Nanobody variants against a DUF4259 domain-containing protein

The target, a DUF4259 domain-containing protein from Paracoccaceae: MGTFGPGPLDNDTALDFLSEAERREDVLAALEGLKPHLGQSVPADLSERALAAAELVAFAMGRGRTDTAARLDDRIRAMDLSDLVEAARESVSGVMMGGELLDLWGEGDPAEFNSAISDLIDRLNPEVPYTPEPEMDDAPKAVCCFCNSPIGTEKAFEIDVRFQSTSFSESSWPKTAHVGCLNARLDPRHFVQAWTIEDPD

The starting nanobody, numbered sequentially along the chain: QVQLQESGGGLVQAGGSLRLSCAASGTTSDRYVAGWYRQAPGKQREWVAGIVLDRYTQYADFVKGRFTISRDNAKNTVFLQMNSLKPEDTAVYYCNRRDFDSKEPDAPWGKGTQVTVSS

The predicted pose of the binder on its target:
């Protein structure tokens, strides 16, 4: 299963769903697909499809993530999903109760994923205030993804993490890293040799 | 380590009510997922109800409309209000809980609390 970030659309299953969904009924089917597994170990792919479908419902409510709009084609934007809000909340809460997807994220650091799905279920609740994501007026300063310290003025490695999938997936958001921090996580036999590449112009 | 203690079970006539409690110790987090499960003799444990982050609840179809899950963070306790009880609700009831932001394992199952519904 290819995953490039913690957001509902940040995985290959979600992208496959977006390419395949043609009608409202496809969104509903994705939301309800996990129901037979509630209280058990919900499969990760069903959970990922459910979260993607729920994000489309949030978008239809006018409560979508800013980066979601860039990923939706006109066919999806035209769907009337307004009657699926309760189904979407039930589906997301079902994912949050547990299963294979949460187990996989729990093996690492689940904080960003947990924040993303908590944000999604709250966006699906009209009684929770919605604050649209701010524009990226100031780009976040580059920080090392291993030590969380700023990289400063030095050039940084960009790390493009791909998960194995049935397709060549696009990178999610690139990470940045100090050379030393990356190599500290590698067996010394696999250290990355680094050089600084000046701007060629 | 999180520990869970179920209580509130007992013998009740059909149509009656009980309130189960699941007290947690070893954690102070209020961002958690909790659930109630039940197991009748010779049967597999089955999910009854769940509550996510104190506002999103779900119920198995066989208890929908009769049972209500809730929580009280000041008491670090999750409740299951069981109304309109039927003999088929007879089982040992267990709770579980997972702190949503924690990497710790789920709490081990406790001894549960026996609910017996007579006709």
């Amino acid at each position: 299963m290819g995953t490039f970030g913690p957001g509902p659309l940040d995985n290959d299953t979600a992208l496959d769903f977006l390419s395949e969904a043609e009608r409202r009924e496809d969104v509903l089917a994705a939301l309800e697909g996990l129901k037979p597994h509630l209280g058990q170990s919900v499969p990760a792919d069903l959970s990922e499809r459910a979260l993607a479908a729920a994000e489309l419902v949030a978008f239809a409510m006018g409560r979508g993530r800013t980066d979601t709009a860039a990923r939706l084609d006109d066919r999806i934007r035209a769907m009337d999903l307004s009657d699926l809000v309760e189904a979407a909340r039930e589906s997301v809460s079902g994912v949050m109760m547990g299963g294979e997807l949460l187990d996989l994220w729990g093996e690492g650091d689940p904080a960003e994923f947990n924040s993303a799905i908590s944000d999604l279920i709250d966006r699906l609740n009209p009684e929770v205030p919605y604050t649209p994501e701010p524009e990226m007026d100031d780009a976040p300063k580059a920080v090392c993804c291993f030590c969380n310290s700023p990289i400063g003025t030095e050039k940084a490695f960009e790390i493009d993490v791909r998960f194995q999938s049935t397709s060549f997936s696009e990178s999610s958001w690139p990470k940045t890293a100090h050379v030393g921090c990356l190599n500290a996580r590698l067996d010394p036999r696999h250290f990355v040799q680094a050089w600084t590449i000046e701007d060629p112009d | 380590q999180v520990q869970l203690q179920e209580s509130g079970g007992g013998l009740v006539q059909a149509g009656g009510s009980l309130r189960l409690s699941c007290a947690a110790s070893g954690t102070t987090s209020d961002r958690y997922v909790a659930g109630w499960y039940r197991q009748a003799p010779g049967k597999q444990r089955e999910w009854v109800a769940g509550i996510v982050l104190d506002r999103y609840t779900q119920y198995a179809d066989f208890v929908k409309g009769r049972f209500t899950i809730s929580r009280d963070n000041a008491k670090n306790t999750v409740f299951l209000q069981m109304n309109s009880l039927k003999p088929e609700d007879t089982a040992v009831y267990y709770c579980n809980r997972r702190d949503f932001d924690s990497k710790e394992p789920d709490a081990p199952w406790g001894k549960g609390t026996q609910v017996t519904v007579s006709s």

All structures and effects described here came from computational prediction, and none was measured.

1. Aspartate in place of Arg55, in CDR2, improved predicted binding. The arginine had only grazed target Asp122, Asn125 and Val128, and the aspartate made no stable contact, so the benefit was probably indirect. Binder Arg31 gained a salt bridge to target Asp122, while binder Tyr56 left target Ile121 and Asp122 for the helix bearing Glu86. This variant became the parent sequence.

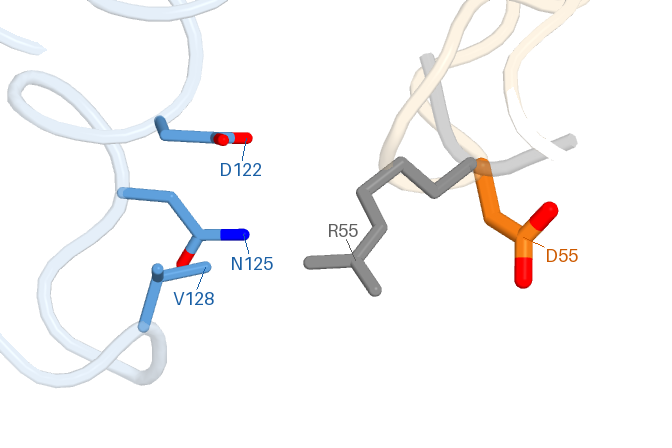
Aspartate in place of Arg55, with the old side chain in gray, the new one in orange, and target Asp122, Asn125 and Val128 in blue. The close-ups each come from a single predicted structure, whose polar contacts are dashed; the description keeps to bonds found in a majority of the models.

2. With leucine in place of Val52 and arginine in place of Tyr56, both in CDR2, the modelled interface deteriorated sharply. The valine had packed against target Ser93 and Met97. The tyrosine had lain along target Glu86, Arg89, Glu90 and Ser93, hydrogen bonding to Glu86. The variant could not be placed reliably, leaving the two edits' roles unresolved.

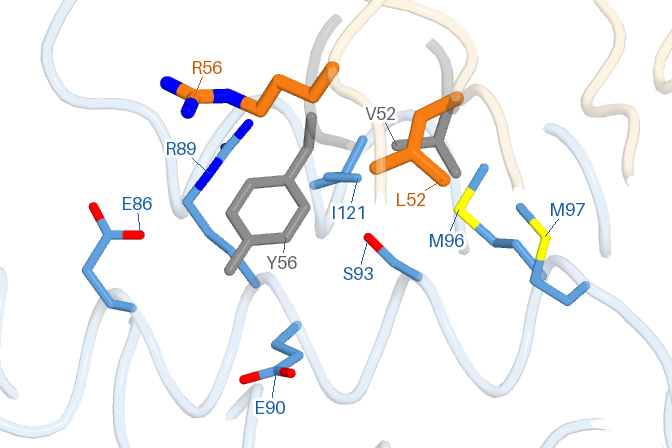
Leucine in place of Val52 and arginine in place of Tyr56, with target Glu86, Arg89, Glu90, Ser93 and Met97.

3. Asparagine in place of Tyr56 reduced predicted binding. The short amide lost the hydrogen bond to target Glu86 and only brushed Arg89, Glu90 and Ser93, which suggested that packing along this helix mattered. Binder Asp54 also lost its hydrogen bond to target Asn125.

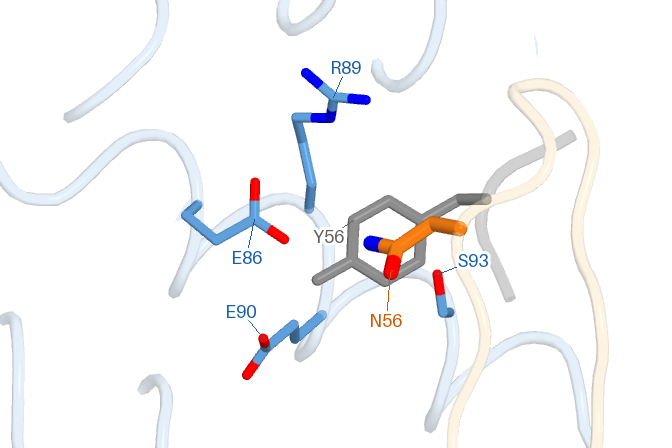
Asparagine in place of Tyr56, beside target Glu86, Arg89, Glu90 and Ser93.

4. Proline in place of Asp54 in CDR2, together with histidine in place of Phe100 in CDR3, greatly reduced predicted binding. The aspartate had formed a salt bridge with target Arg89 and a hydrogen bond with Asn125, and the phenylalanine had rested on target Met96, Asn114 and Ile117. Proline removes the charge and constrains the backbone, while histidine is more polar than phenylalanine. Either might have been responsible, as no trustworthy pose emerged.

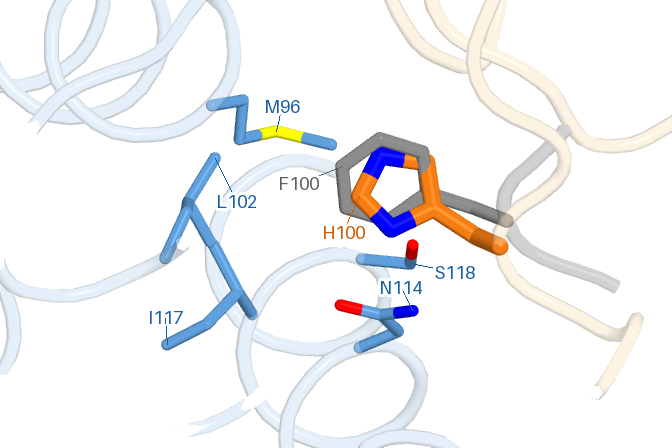
Histidine in place of Phe100, near target Met96, Asn114 and Ile117.

5. The modelled interface deteriorated severely with glycine in place of Arg31 in CDR1 and tyrosine in place of Val52. Glycine could not replace the salt bridge to target Asp122, and tyrosine may have been too bulky for the valine's spot against target Ser93 and Met97. The binding mode was too uncertain to test either explanation.

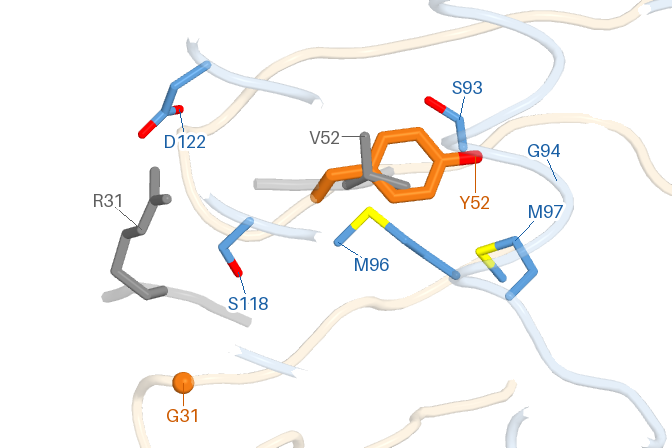
Glycine in place of Arg31 and tyrosine in place of Val52, with target Ser93, Met97 and Asp122.

6. Phenylalanine in place of Tyr56 and lysine in place of Gln58, also in CDR2, reduced predicted binding. Lacking the hydroxyl, the ring kept target Glu90 and Ser93 but lost Glu86 and Arg89. The lysine packed against target Leu38 and Met97 and gave up the glutamine's hydrogen bond to the Glu90 backbone. Either edit could have carried the cost.

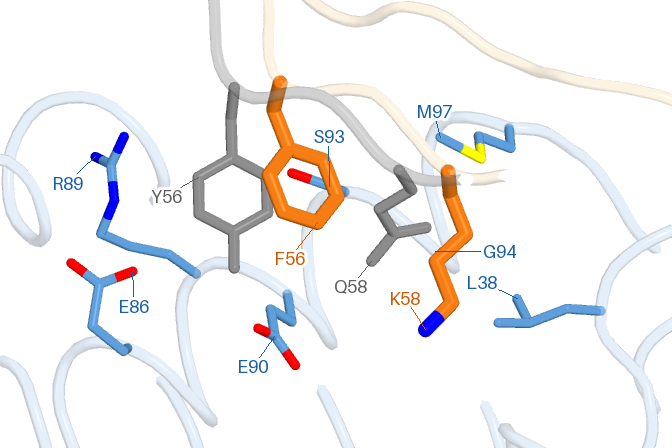
Phenylalanine in place of Tyr56 and lysine in place of Gln58, with target Leu38, Glu86, Glu90, Ser93 and Met97.

7. Predicted binding was reduced by lysine in place of Tyr56. The lysine formed a salt bridge with target Glu86, but lay against the positively charged Arg89 and no longer covered Glu90 or Ser93. On a helix face of mixed charge, the new ion pair apparently did not repay the repulsion and lost packing.

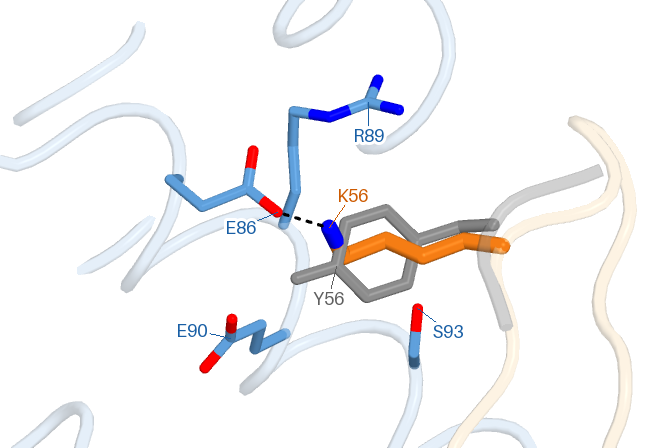
Lysine in place of Tyr56, beside target Glu86, Arg89, Glu90 and Ser93.

8. With tyrosine in place of Arg98, in CDR3, the modelled interface deteriorated. The arginine had packed against target Leu102, whereas the tyrosine hydrogen bonded to target Asn114. The long, flexible side chain may have fitted better here, though this exchange of contacts did not clearly explain the result.

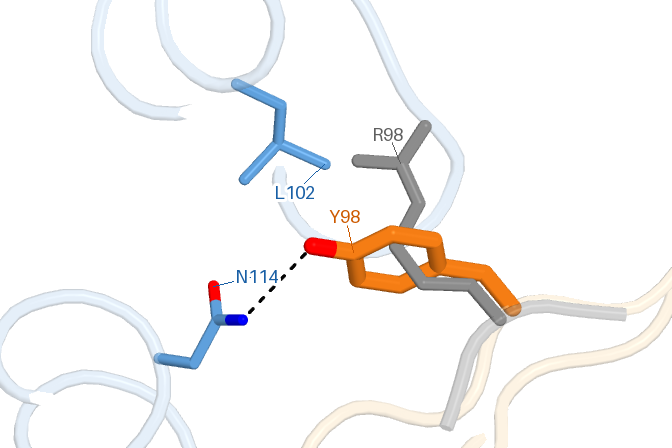
Tyrosine in place of Arg98, with target Leu102 and Asn114.

9. Tryptophan in place of Tyr56 reduced predicted binding. The larger ring touched target Glu86 and Arg89, but lost the hydrogen bond and the packing against Glu90 and Ser93. How the side chain followed the helix seemed to count for more than its size.

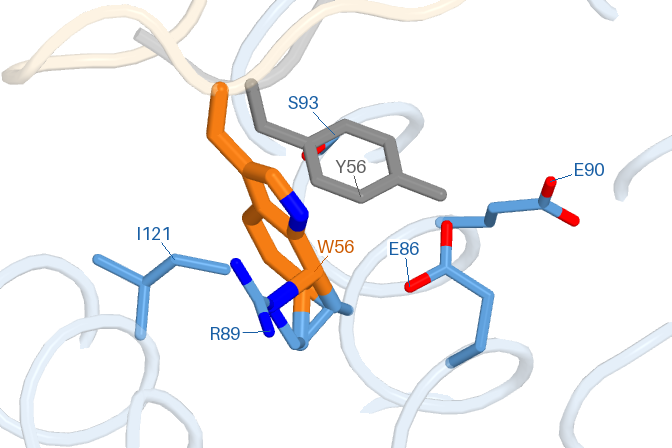
Tryptophan in place of Tyr56, beside target Glu86, Arg89, Glu90 and Ser93.

10. Tyrosine in place of Gly50 in CDR2, combined with aspartate in place of Tyr56, caused the modelled interface to deteriorate. Where glycine had scarcely reached target Met97, the new ring packed against Ser93 and Met97 and hydrogen bonded to the Gly94 backbone. The aspartate paired with target Arg89 but sat near the like-charged Glu86. The nanobody shifted, and its Trp47 and Val52 lost target Met97. Crowding, repulsion or lost helix packing could each have contributed.

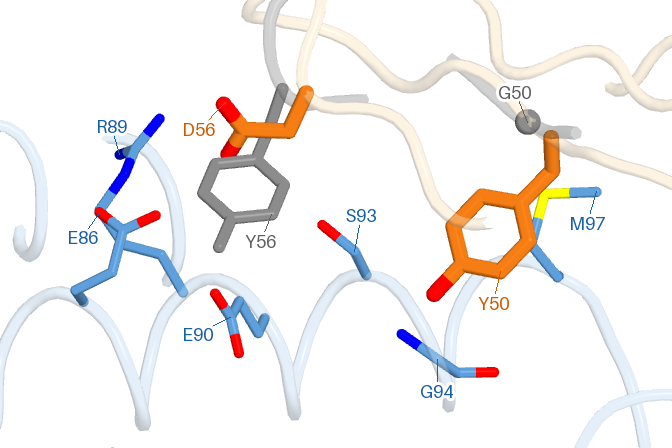
Tyrosine in place of Gly50 and aspartate in place of Tyr56, with target Glu86, Arg89, Ser93, Gly94 and Met97.

11. Phenylalanine in place of Leu53 and leucine in place of Gln58, both in CDR2, improved predicted binding. The phenylalanine retained its predecessor's contacts with target Met96, Ser118 and Ile121. Leu58 packed against target Glu90 and Ser93, where the glutamine had bonded to the Glu90 backbone and touched Met97. Added nonpolar burial may have helped, although binder Trp47 and Val52 lost target Met97 and neither edit was tried alone. Both entered the parent sequence.

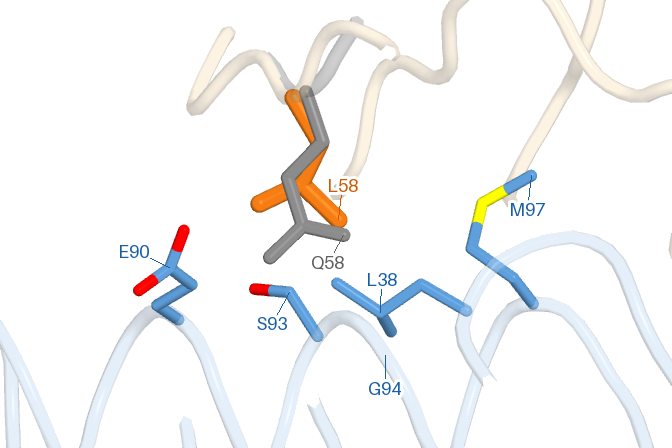
Leucine in place of Gln58, with target Glu90, Ser93 and Met97.

12. Alanine in place of Val33, in CDR1, left predicted binding essentially unchanged. It kept target Met96 but lost Met97, while binder Asp54 regained a salt bridge to target Arg89. The valine's extra reach was either dispensable or compensated for, and the parent sequence kept Val33.

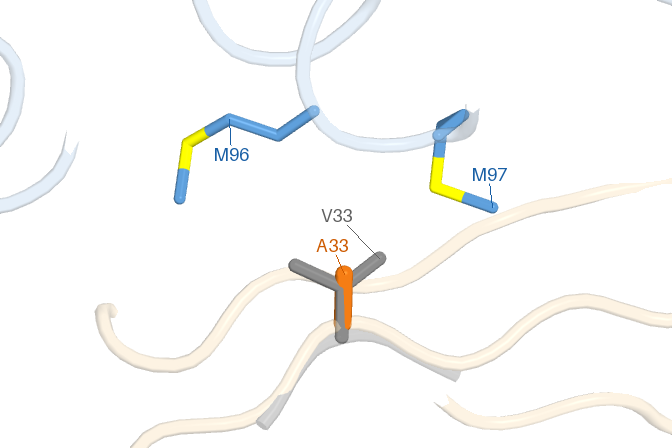
Alanine in place of Val33, with target Met96 and Met97.

13. The modelled interface deteriorated with isoleucine in place of Arg31. The salt bridge to target Asp122 disappeared, and the isoleucine made only glancing contact with Ser118. Binder Phe53 also lost target Met96, and binder Phe100 lost target Ile117. This position probably needed the arginine's length and positive charge.

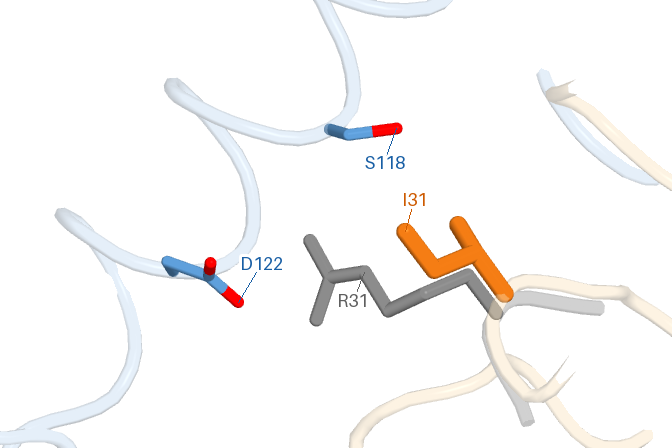
Isoleucine in place of Arg31, with target Ser118 and Asp122.

14. Leucine in place of Phe100 improved predicted binding. It still packed against target Met96 and Asn114, and exchanged Ile117 for Ser118. The smaller hydrophobic group may have let the nanobody seat better: framework Tyr37 hydrogen bonded to the backbone of target Met97, framework Trp47 returned to that methionine, and binder Arg31 hydrogen bonded to target Ser118. Although binder Val52 and Phe53 lost target Met96, this variant became the parent sequence.

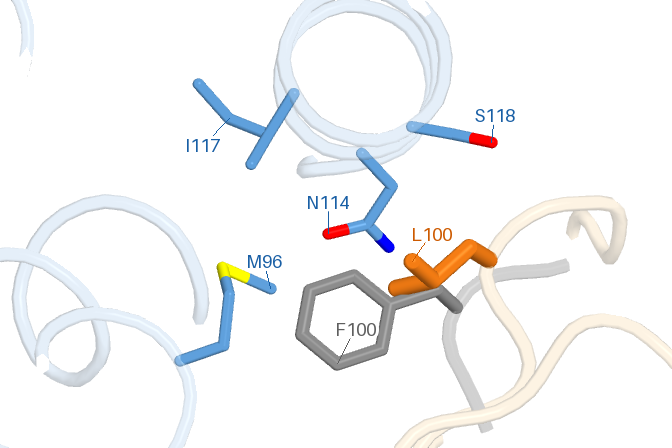
Leucine in place of Phe100, with target Met96, Asn114, Ile117 and Ser118.

15. With valine in place of Tyr56, predicted binding stayed about the same. The valine gave up target Glu86 but still packed against Arg89, Glu90 and Ser93. That stretch of packing therefore seemed more important than the ring or its hydrogen bond, at least in this later background. The parent sequence retained Tyr56.

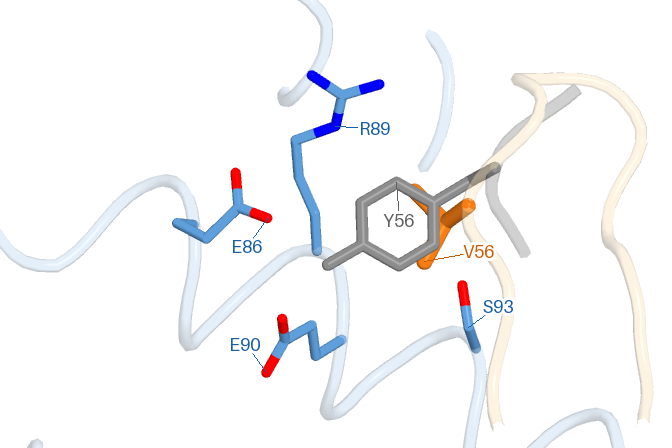
Valine in place of Tyr56, beside target Glu86, Arg89, Glu90 and Ser93.

The best design was the variant from paragraph 14, carrying Phe53, Asp55, Leu58 and Leu100. Its interface was modelled with confidence, and its predicted binding was greatly improved over the start.

Its sequence: QVQLQESGGGLVQAGGSLRLSCAASGTTSDRYVAGWYRQAPGKQREWVAGIVFDDYTLYADFVKGRFTISRDNAKNTVFLQMNSLKPEDTAVYYCNRRDLDSKEPDAPWGKGTQVTVSS

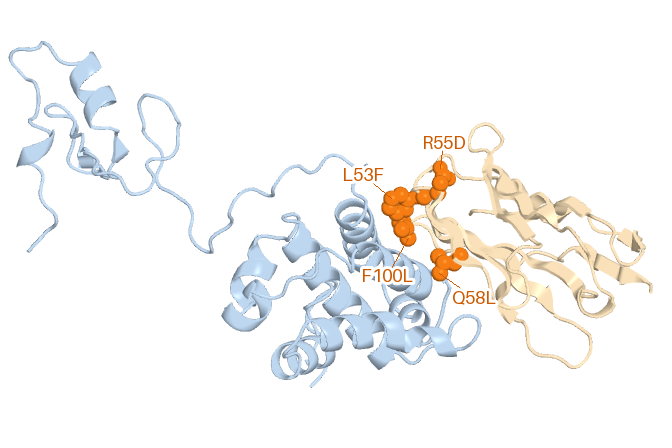
The final complex, with the target in pale blue, the nanobody in pale orange and the side chains that differ from the start as orange spheres.

Overall, the predictions favored nonpolar packing around target Met96 and Met97 and the neighbouring helix surfaces. Binder Val33, Trp47, Leu58 and Leu100 covered the methionines, with leucine preferred to phenylalanine at 100 and alanine tolerated at 33. Binder Val52 and Phe53 met target Ile121. Position 56 did best with an uncharged side chain spanning target Arg89, Glu90 and Ser93, either tyrosine or valine. Around this packing, the favored design paired binder Arg31 with target Asp122 and binder Asp54 with target Arg89, and had aspartate rather than arginine at 55.

The predictions argued against charge, asparagine or tryptophan at binder position 56, tyrosine at 98, and removing Arg31. Larger residues at 50 or 52, proline at 54, lysine at 58 and histidine at 100 also warranted caution, though each appeared only alongside another edit.